The target is a HEPN domain-containing protein from the DPANN group of archaea.

Target sequence: MLKDEIKIDLKRAQEALKSAERNLQQEDLLTAANRLFVACENIAYVLLKSKFGSSSISRIKVLTRLGEINKEAKNLYTESYDLRVQADYGRQAKVTSLTKENMKNSLEKVKKLIEKTSLAISKDEEQKDDETEYSE

The starting design is an 89-residue helical minibinder: SRRMARLLDRMLDIMEREGIMSDYQFDMFMIDIAVILQGEPAEEEYRRLLNLMESILNDPDIKLTPEDRERVRRLYREAKRLYDAGEYQ

The two are predicted to dock like this:
């Protein structure tokens, strides 16, 4: 059950990232920033569930718990949050300005984080399949 | 900075549990916290957070029990003393 939740979250992160890429290519920075943040949220849940086994984490504690296990993920979560707040409310940037170039850079970093996380999950599944437990 | 972070975390837990912030206030609060948690002191972010908390605590329409309101006030006063002493790293 927890592993199925992690796979769902990972797929949602991948789909959100693809959507962010398409919207950035069309120069829709508002939508791209929102989709990028959704990708970062889902990859954060993957990492937190993988480490702590819990899906019940308040929005505030996501930042502190993520920082305990993956500083890069925390920084990207923060960066994407700032981009979304700029997109939604028109506020001044605190971390990263909402520009096409900064969105490209943030997208590439998040893509690499998702790929690294996806590989780690696949590796763990291969090891557990050797123990021949069938859950379907 | 650990002391300040713990105080902020406890105040936020109470305020989030009670649903007393709008989505906009919460998002602004989260960004300031995120900057603080990047590891460099962010005096302006701490000041804004403290001012926001004081404003919420003085709002007569706030949905806090008297016990929770006093608890948050104590946490706020302690955080304010640390801020005034320059402990915002």
């Amino acid at each position: 059950m927890l592993k199925d939740e992690i796979k769902i979250d990972l797929k949602r992160a991948q789909e959100a990232l693809k959507s962010a890429e398409r919207n950035l290519q069309q120069e829709d920075l508002l939508t791209a920033a929102n989709r990028l943040f959704v990708a970062c949220e889902n990859i954060a849940y993957v990492l937190l569930k993988s480490k702590f086994g819990s899906s019940s984490i308040s929005r505030i504690k996501v930042l502190t718990r993520l920082g305990e296990i993956n500083k890069e993920a925390k920084n990207l979560y923060t960066e994407s949050y700032d981009l979304r707040v700029q997109a939604d409310y028109g506020r001044q940037a605190k971390v990263t300005s909402l520009t096409k170039e900064n969105m490209k850079n943030s997208l590439e970093k998040v893509k690499k984080l998702i790929e690294k996380t996806s590989l780690a999950i696949s590796k763990d599944e291969e090891q557990k399949d050797d123990e021949t437990e069938y859950s379907e | 900075s650990r002391r300040m972070a713990r105080l902020l975390d406890r105040m936020l837990d109470i305020m989030e549990r009670e649903g007393i912030m709008s989505d906009y206030q919460f998002d602004m609060f989260m960004i300031d916290i995120a900057v603080i948690l990047q590891g460099e002191p962010a005096e302006e972010e701490y000041r804004r957070l403290l001012n926001l908390m004081e404003s919420i605590l003085n709002d007569p329409d706030i949905k806090l029990t008297p016990e929770d309101r006093e608890r948050v006030r104590r946490l706020y006063r302690e955080a304010k003393r640390l801020y005034d002493a320059g402990e915002y790293q």

The target's site is mostly helical, running through Arg59 to Thr64 and Lys74 to Tyr89, with Ser58, Arg91, Lys94 and Val95 in loops. All structures and binding outcomes here are computed, not measured. Mutations are always in the binder, and the contact partners named for them belong to the target. Each variant is built on, and compared with, the best design so far.

What does Asp27Tyr do? In the binder's second helix, Asp27 hydrogen-bonds to target Tyr81 and Tyr89 and forms a salt bridge with Arg84.

Result: The variant is inferior by the score, with no reliable binding pose. A bulky, neutral ring probably cannot replace a small carboxylate that serves several polar partners.

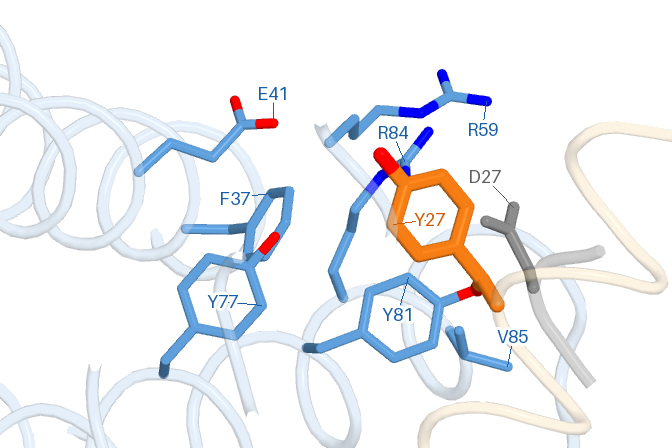
Asp27Tyr near target Tyr81, Arg84 and Val85, with the old side chain gray, the new one orange and target residues blue. These views use one predicted model apiece and draw its polar contacts as dashes; the description keeps to bonds found in a majority of the models.

How do Leu12Phe, Tyr24Asp, Ala34Pro and Leu37Glu fare together? Leu12, in the first helix, rests on target Ile60. In the second, Tyr24 meets Tyr89 and Arg91, Ala34 touches Leu63 and Thr78, and Leu37 lies against Leu63.

Result: They are predicted to diminish binding, and the pose is uncertain. Proline may disrupt the helix, while the new acids replace packing side chains.

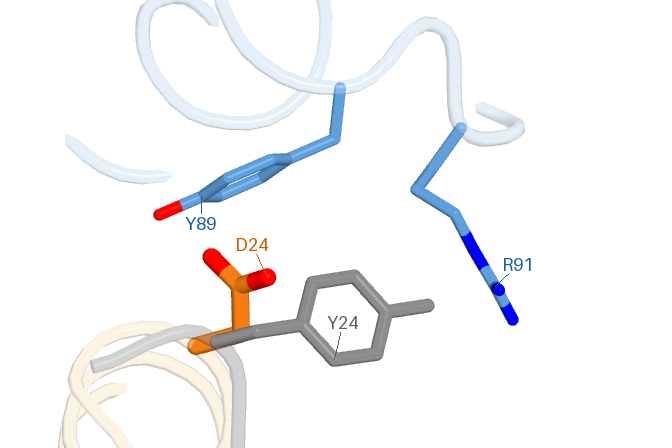
Tyr24Asp laid onto the earlier design's pose, with target Tyr89 and Arg91.

What about Phe26Glu with Glu45Trp? Phe26 packs against target Arg59 and Ile60, while Glu45, in the third helix, only grazes Lys94.

Result: By the score this pair is inferior, and it cannot be placed confidently. Losing the aromatic cover over Ile60 is a plausible cause.

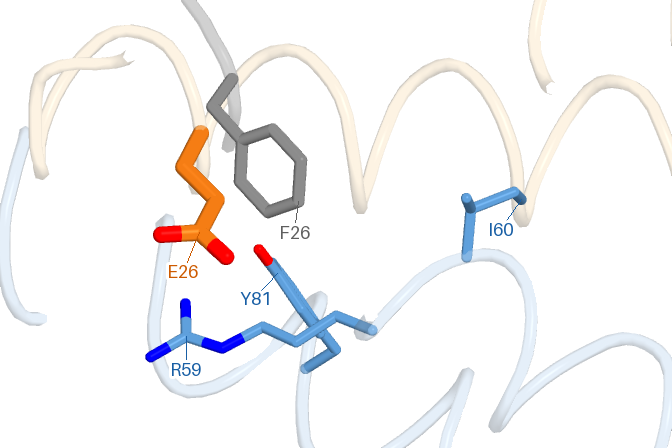
Phe26Glu with target Arg59, Ile60 and Tyr81.

Does Glu16Asp matter? Glu16, in the first helix, forms a salt bridge with target Arg59.

Result: Predicted binding is essentially unchanged, and the starting design stays. The shorter acid keeps the bridge, so either length seems to serve.

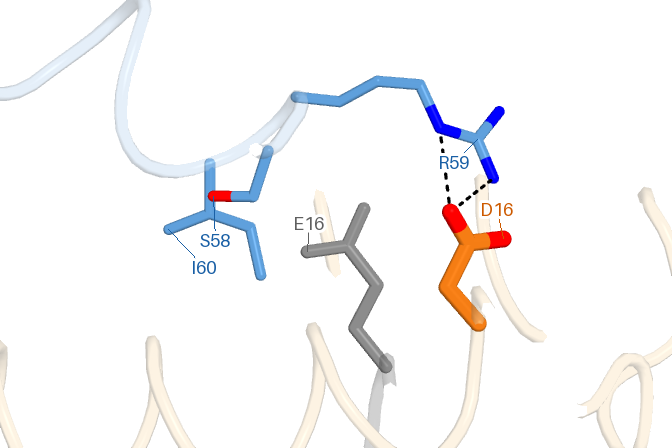
Glu16Asp with target Ser58, Arg59 and Ile60.

What follows from Glu16Lys, Phe26Met and Arg48Glu? Glu16 and Phe26 both contact target Arg59, and Arg48, in the third helix, sits near the like-charged Lys94.

Result: The combination is inferior by the score and has no dependable pose. Repulsion between binder Lys16 and target Arg59, or loss of the ring, may outweigh any relief near Lys94.

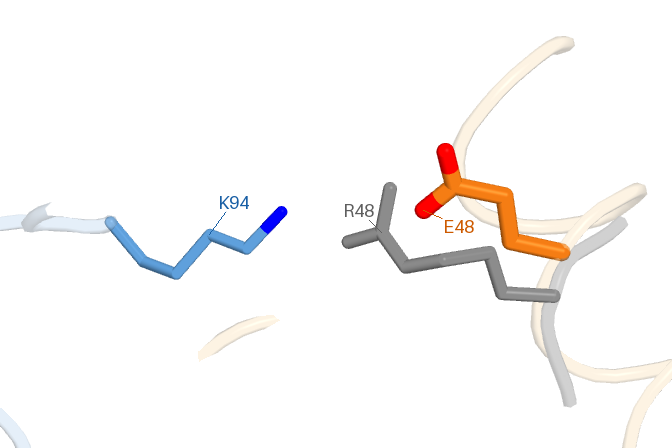
Arg48Glu laid onto the earlier design's pose, with target Lys94.

How does the binder respond to Asp9Glu, Glu16Asp and Gln38Met? Asp9, in the first helix, brushes target Ile60 and Lys61, and Glu16 pairs with Arg59. Gln38, in the second, skims Lys74, Asn75, Thr78 and Val95.

Result: This set is predicted to boost binding, and all three mutations carry forward. Glu9 packs on Ile60 and hydrogen-bonds to Thr64, while Met38 settles against Thr78 and Val95. Since Glu16Asp alone was neutral, these longer-reaching side chains are the likelier contributors.

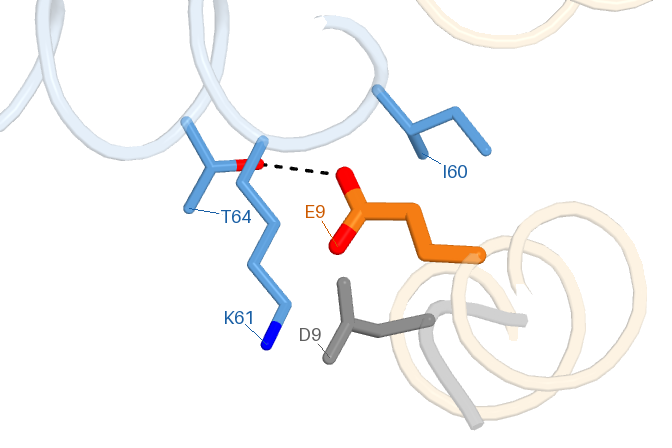
Asp9Glu with target Ile60, Lys61 and Thr64.

What happens with Met30Phe and Leu37Val? Met30, in the second helix, contacts target Ile60 and Tyr81. Leu37 packs on Leu63 and makes a backbone hydrogen bond to Lys74.

Result: The score rates the variant inferior. Phe30 adds contacts with Leu63 and Tyr77, but Val37 loses both its packing and its hydrogen bond, which may cost more than the ring gains.

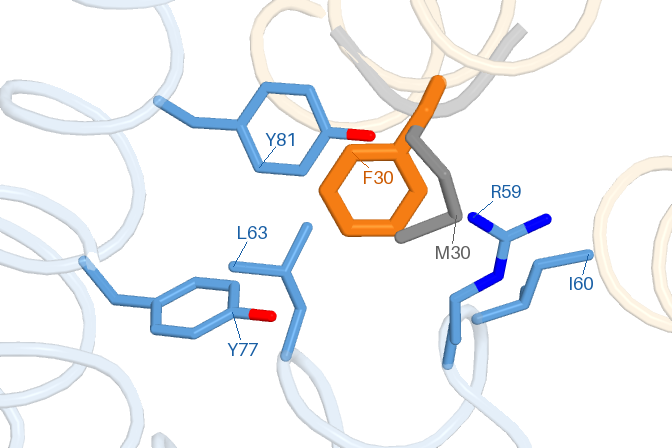
Met30Phe with target Ile60, Leu63, Tyr77 and Tyr81.

Where do Asp27Glu, Met30Tyr and Asp32Gln lead? Asp27 engages target Tyr81, Arg84 and Tyr89, Met30 touches Ile60 and Tyr81, and Asp32 forms a salt bridge with Arg91.

Result: They are predicted to diminish binding sharply, leaving the pose unresolved. Enlarging two residues beside Tyr81 may crowd the interface.

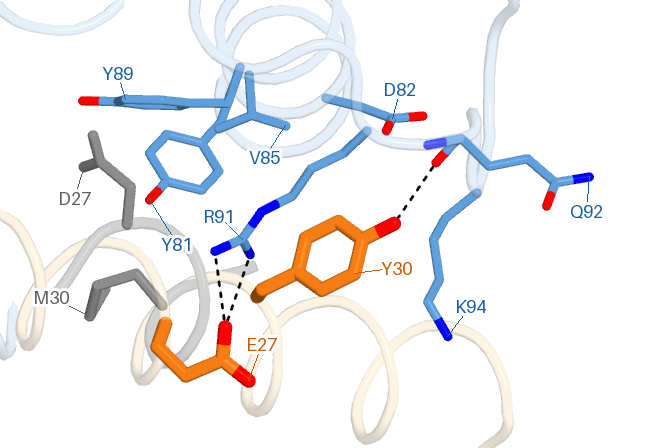
Met30Tyr and Asp27Glu with target Tyr81, Asp82, Val85 and Tyr89.

What comes of Glu9Asp, Leu12Pro, Ile31Phe and Arg48Ala? Glu9 bonds to target Thr64, Leu12 covers Ile60, Ile31 contacts Tyr81, Asp82 and Arg91, and Arg48 lies near Arg91 and Lys94.

Result: This variant is far inferior by the score, without a trustworthy pose. Proline in the first helix and a large ring in the second are both suspects.

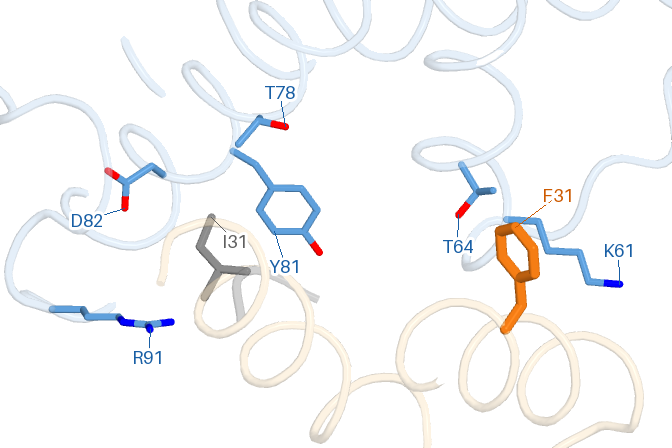
Ile31Phe laid onto the earlier design's pose, with target Thr78, Tyr81, Asp82 and Arg91.

How about Glu9Asp with Ala34Val? Glu9 reaches target Ile60 and Thr64, and Ala34 sits against Thr78.

Result: The pair is predicted to diminish binding greatly, and no clear pose emerges. The starting design tolerated Asp9, so the branched valine may be the larger problem, crowding Thr78.

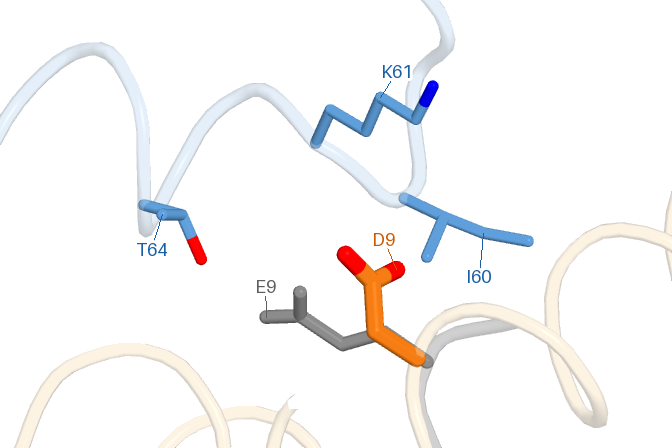
Glu9Asp laid onto the earlier design's pose, with target Ile60, Lys61 and Thr64.

What is the effect of Asp13Glu, Asp27Pro and Met28Glu? Asp13, in the first helix, hydrogen-bonds to target Ser58. Asp27 holds its polar network, and Met28 lies across Val85, Tyr89 and Arg91.

Result: By the score the variant is far inferior, and its placement is doubtful. Proline removes the carboxylate that pairs with Arg84 and probably distorts the helix too.

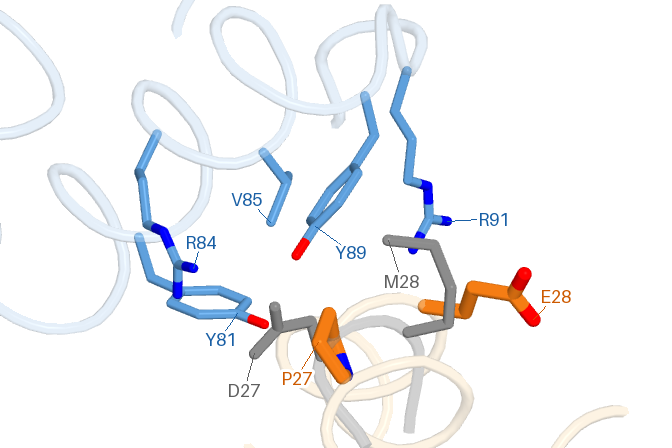
Asp27Pro and Met28Glu with target Tyr81, Arg84, Val85, Tyr89 and Arg91.

What do Ile31Leu and Ala34Gly bring? Ile31 packs against target Tyr81, Asp82 and Arg91, and Ala34, one turn along, against Thr78.

Result: They are predicted to boost binding greatly, and both are kept. Leu31 contacts Asp82, Val85 and Lys94, while Gly34 hardly touches the target. Binder Ile33 now meets Leu63 and Met38 reaches Asn75, although the Asp32 bridge to Arg91 goes. Less bulk at position 34 and a reshaped side chain at 31 may let the helix seat better.

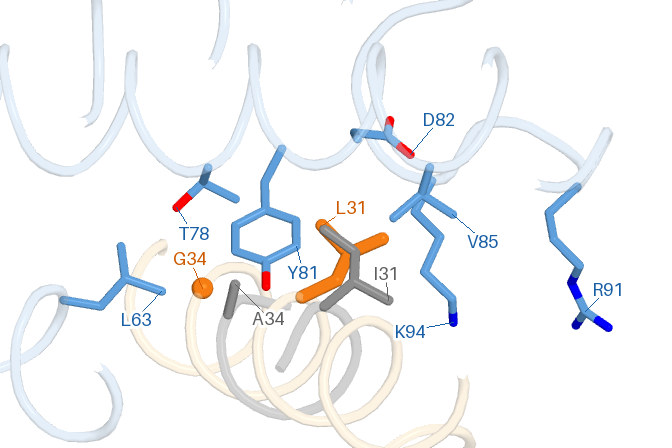
Ile31Leu and Ala34Gly with target Leu63, Thr78, Asp82, Val85 and Lys94.

How do Ile33Ser, Met38Ser and Glu45Trp compare? Ile33 touches target Leu63, Met38 spans Asn75, Thr78 and Val95, and Glu45 now forms a salt bridge with Lys94.

Result: The variant proves far inferior by the score. Ser38 hydrogen-bonds to Asn75, but Ser33 only brushes Leu63 and Trp45 finds no stable partner. The new bond apparently cannot repay the lost packing and charge pairing.

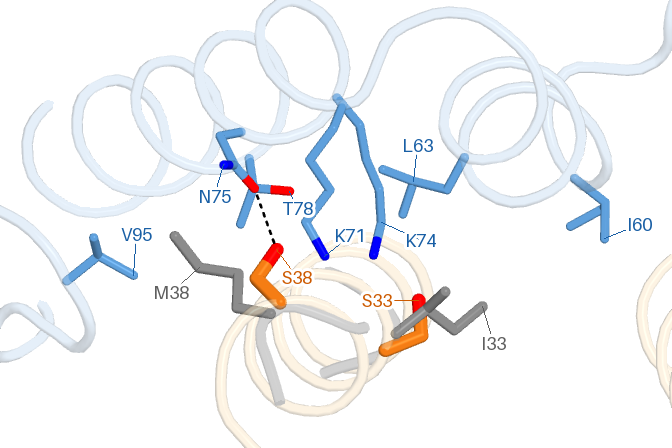
Met38Ser and Ile33Ser with target Leu63, Asn75, Thr78 and Val95.

Does Ala5Ile change anything? Ala5, early in the first helix, has no consistent target contact.

Result: The score is about level, and the mutation is not kept. Ile5 just grazes Thr64, probably too peripheral a contact to matter.

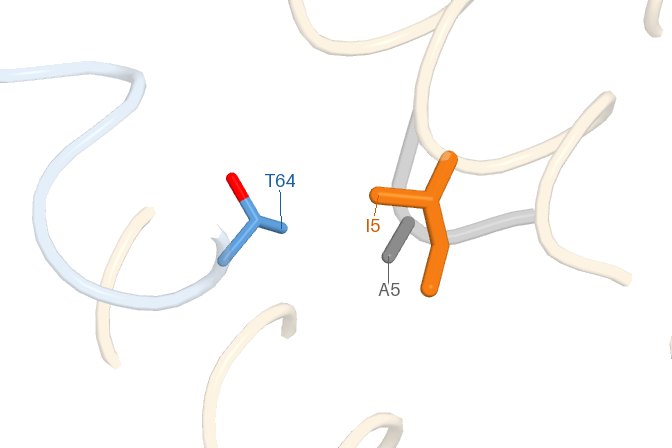
Ala5Ile with target Thr64.

What do Met30Phe and Leu31Gln do together? Met30 packs on target Ile60 and Tyr81, and Leu31 on Asp82, Val85 and Lys94.

Result: They are predicted to diminish binding severely, with no convincing pose. Phe30 still allowed a pose in an earlier variant, so suspicion falls more on polar glutamine beside Val85.

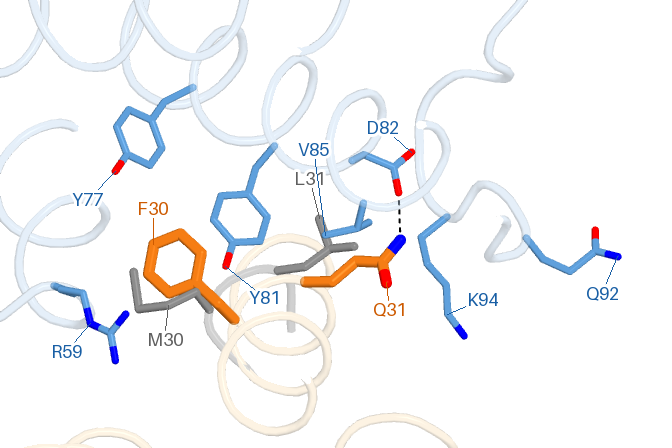
Leu31Gln and Met30Phe with target Tyr81, Asp82, Val85 and Lys94.

What happens when Ala5Ile joins Arg48Asn, Arg73Glu and Ala85Ser? Binder Arg48 lies close to target Lys94. Ala5 has no lasting target contact, nor do binder Arg73 and Ala85 in the fourth helix.

Result: This variant is superior by the score, and all four mutations carry forward. Neutral Asn48 only skims Lys94, while Glu73 and Ser85 remain off the interface. Relief of repulsion is a reasonable explanation, though Arg48Asn is not tested alone.

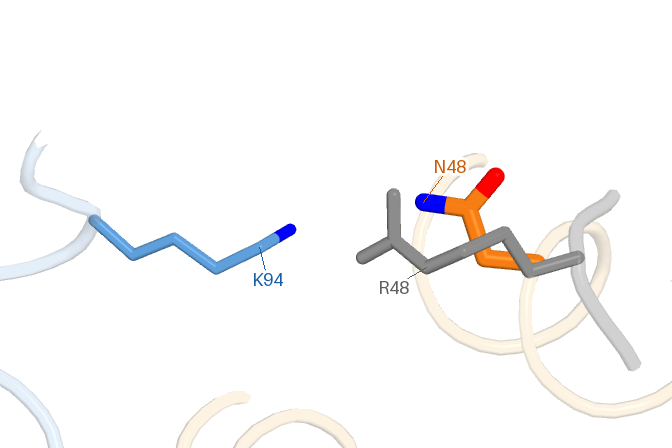
Arg48Asn with target Lys94.

What does Asp32Met do? Asp32, in the second helix, now forms a salt bridge with target Lys94.

Result: The mutation is predicted to boost binding and is kept. Met32 makes little contact with Lys94, binder Glu45 gains packing against it, and Met28 loses its packing on Val85 and Tyr89. These contacts do not clearly explain the gain.

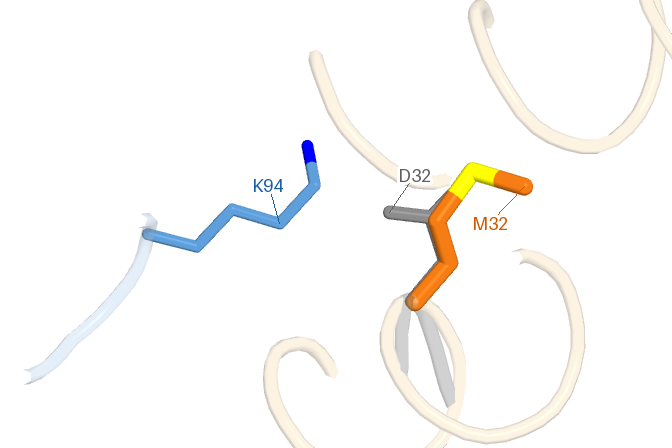
Asp32Met with target Lys94.

How do Glu9Asp, Met28Ala and Leu37Ala fare? Glu9 packs on target Ile60 and Thr64, Met28 lightly touches Val85 and Lys94, and Leu37 covers Leu63 and Thr64.

Result: The variant is far inferior by the score. Asp9 keeps the hydrogen bond to Thr64 and Ala37 the backbone bond to Lys74, but both lose their packing. Binder Asp13 also lets go of Ser58 and Lys61. The shorter side chains probably leave this patch poorly covered.

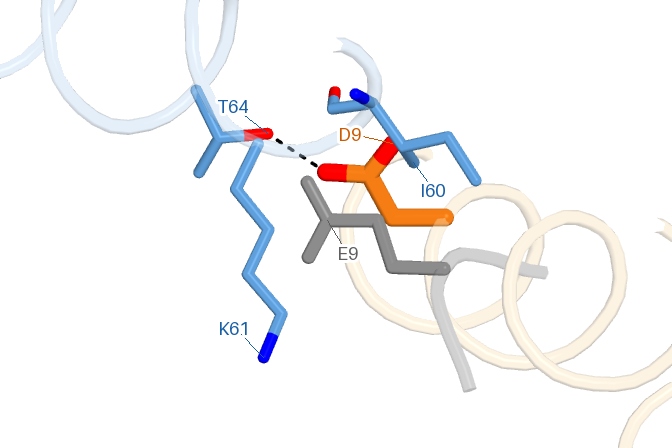
Glu9Asp with target Ile60, Lys61 and Thr64.

The best design overall is the Asp32Met variant, which also carries Ala5Ile, Asp9Glu, Glu16Asp, Ile31Leu, Ala34Gly, Gln38Met, Arg48Asn, Arg73Glu and Ala85Ser. It is far superior to the start by the score, and its predicted interface is confident.

Final sequence: SRRMIRLLERMLDIMDREGIMSDYQFDMFMLMIGVILMGEPAEEEYRNLLNLMESILNDPDIKLTPEDRERVERLYREAKRLYDSGEYQ

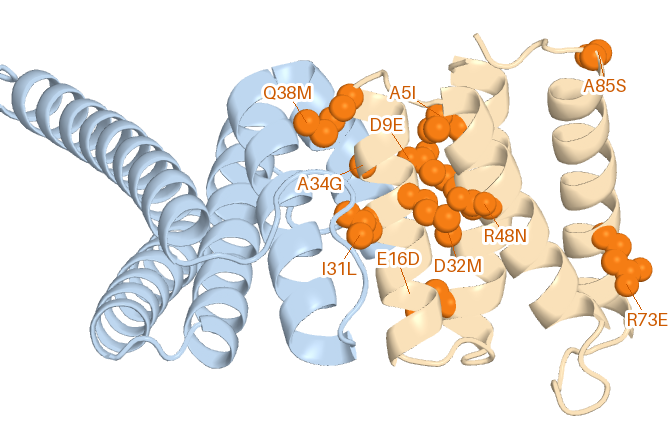
The final complex, with the target pale blue, the binder pale orange and side chains that differ from the start as orange spheres.

The predictions favor a binder whose second helix carries most of the interface. Asp27 pairs with target Tyr81, Arg84 and Tyr89, with aromatic Tyr24 nearby against Tyr89 and Arg91. Hydrophobic Phe26, Met30, Leu31, Leu37 and Met38 cover target Ile60, Leu63, Thr78, Tyr81, Val85 and Val95, while position 34 appears to need a very small residue.

On the first helix, they favor Leu12 against target Ile60, a long acid at 9 reaching Thr64, and acids at 13 and 16 facing Lys61 and Arg59. Near target Lys94, they favor Glu45, a neutral residue at 48 and methionine over aspartate at 32.

They disfavor prolines in the contact helices, replacing Asp27, added bulk at 30 or 34, and shrinking the main hydrophobic contacts or making them polar. Most of these preferences are inferred from mutations made together, so the combinations are better supported than any single position.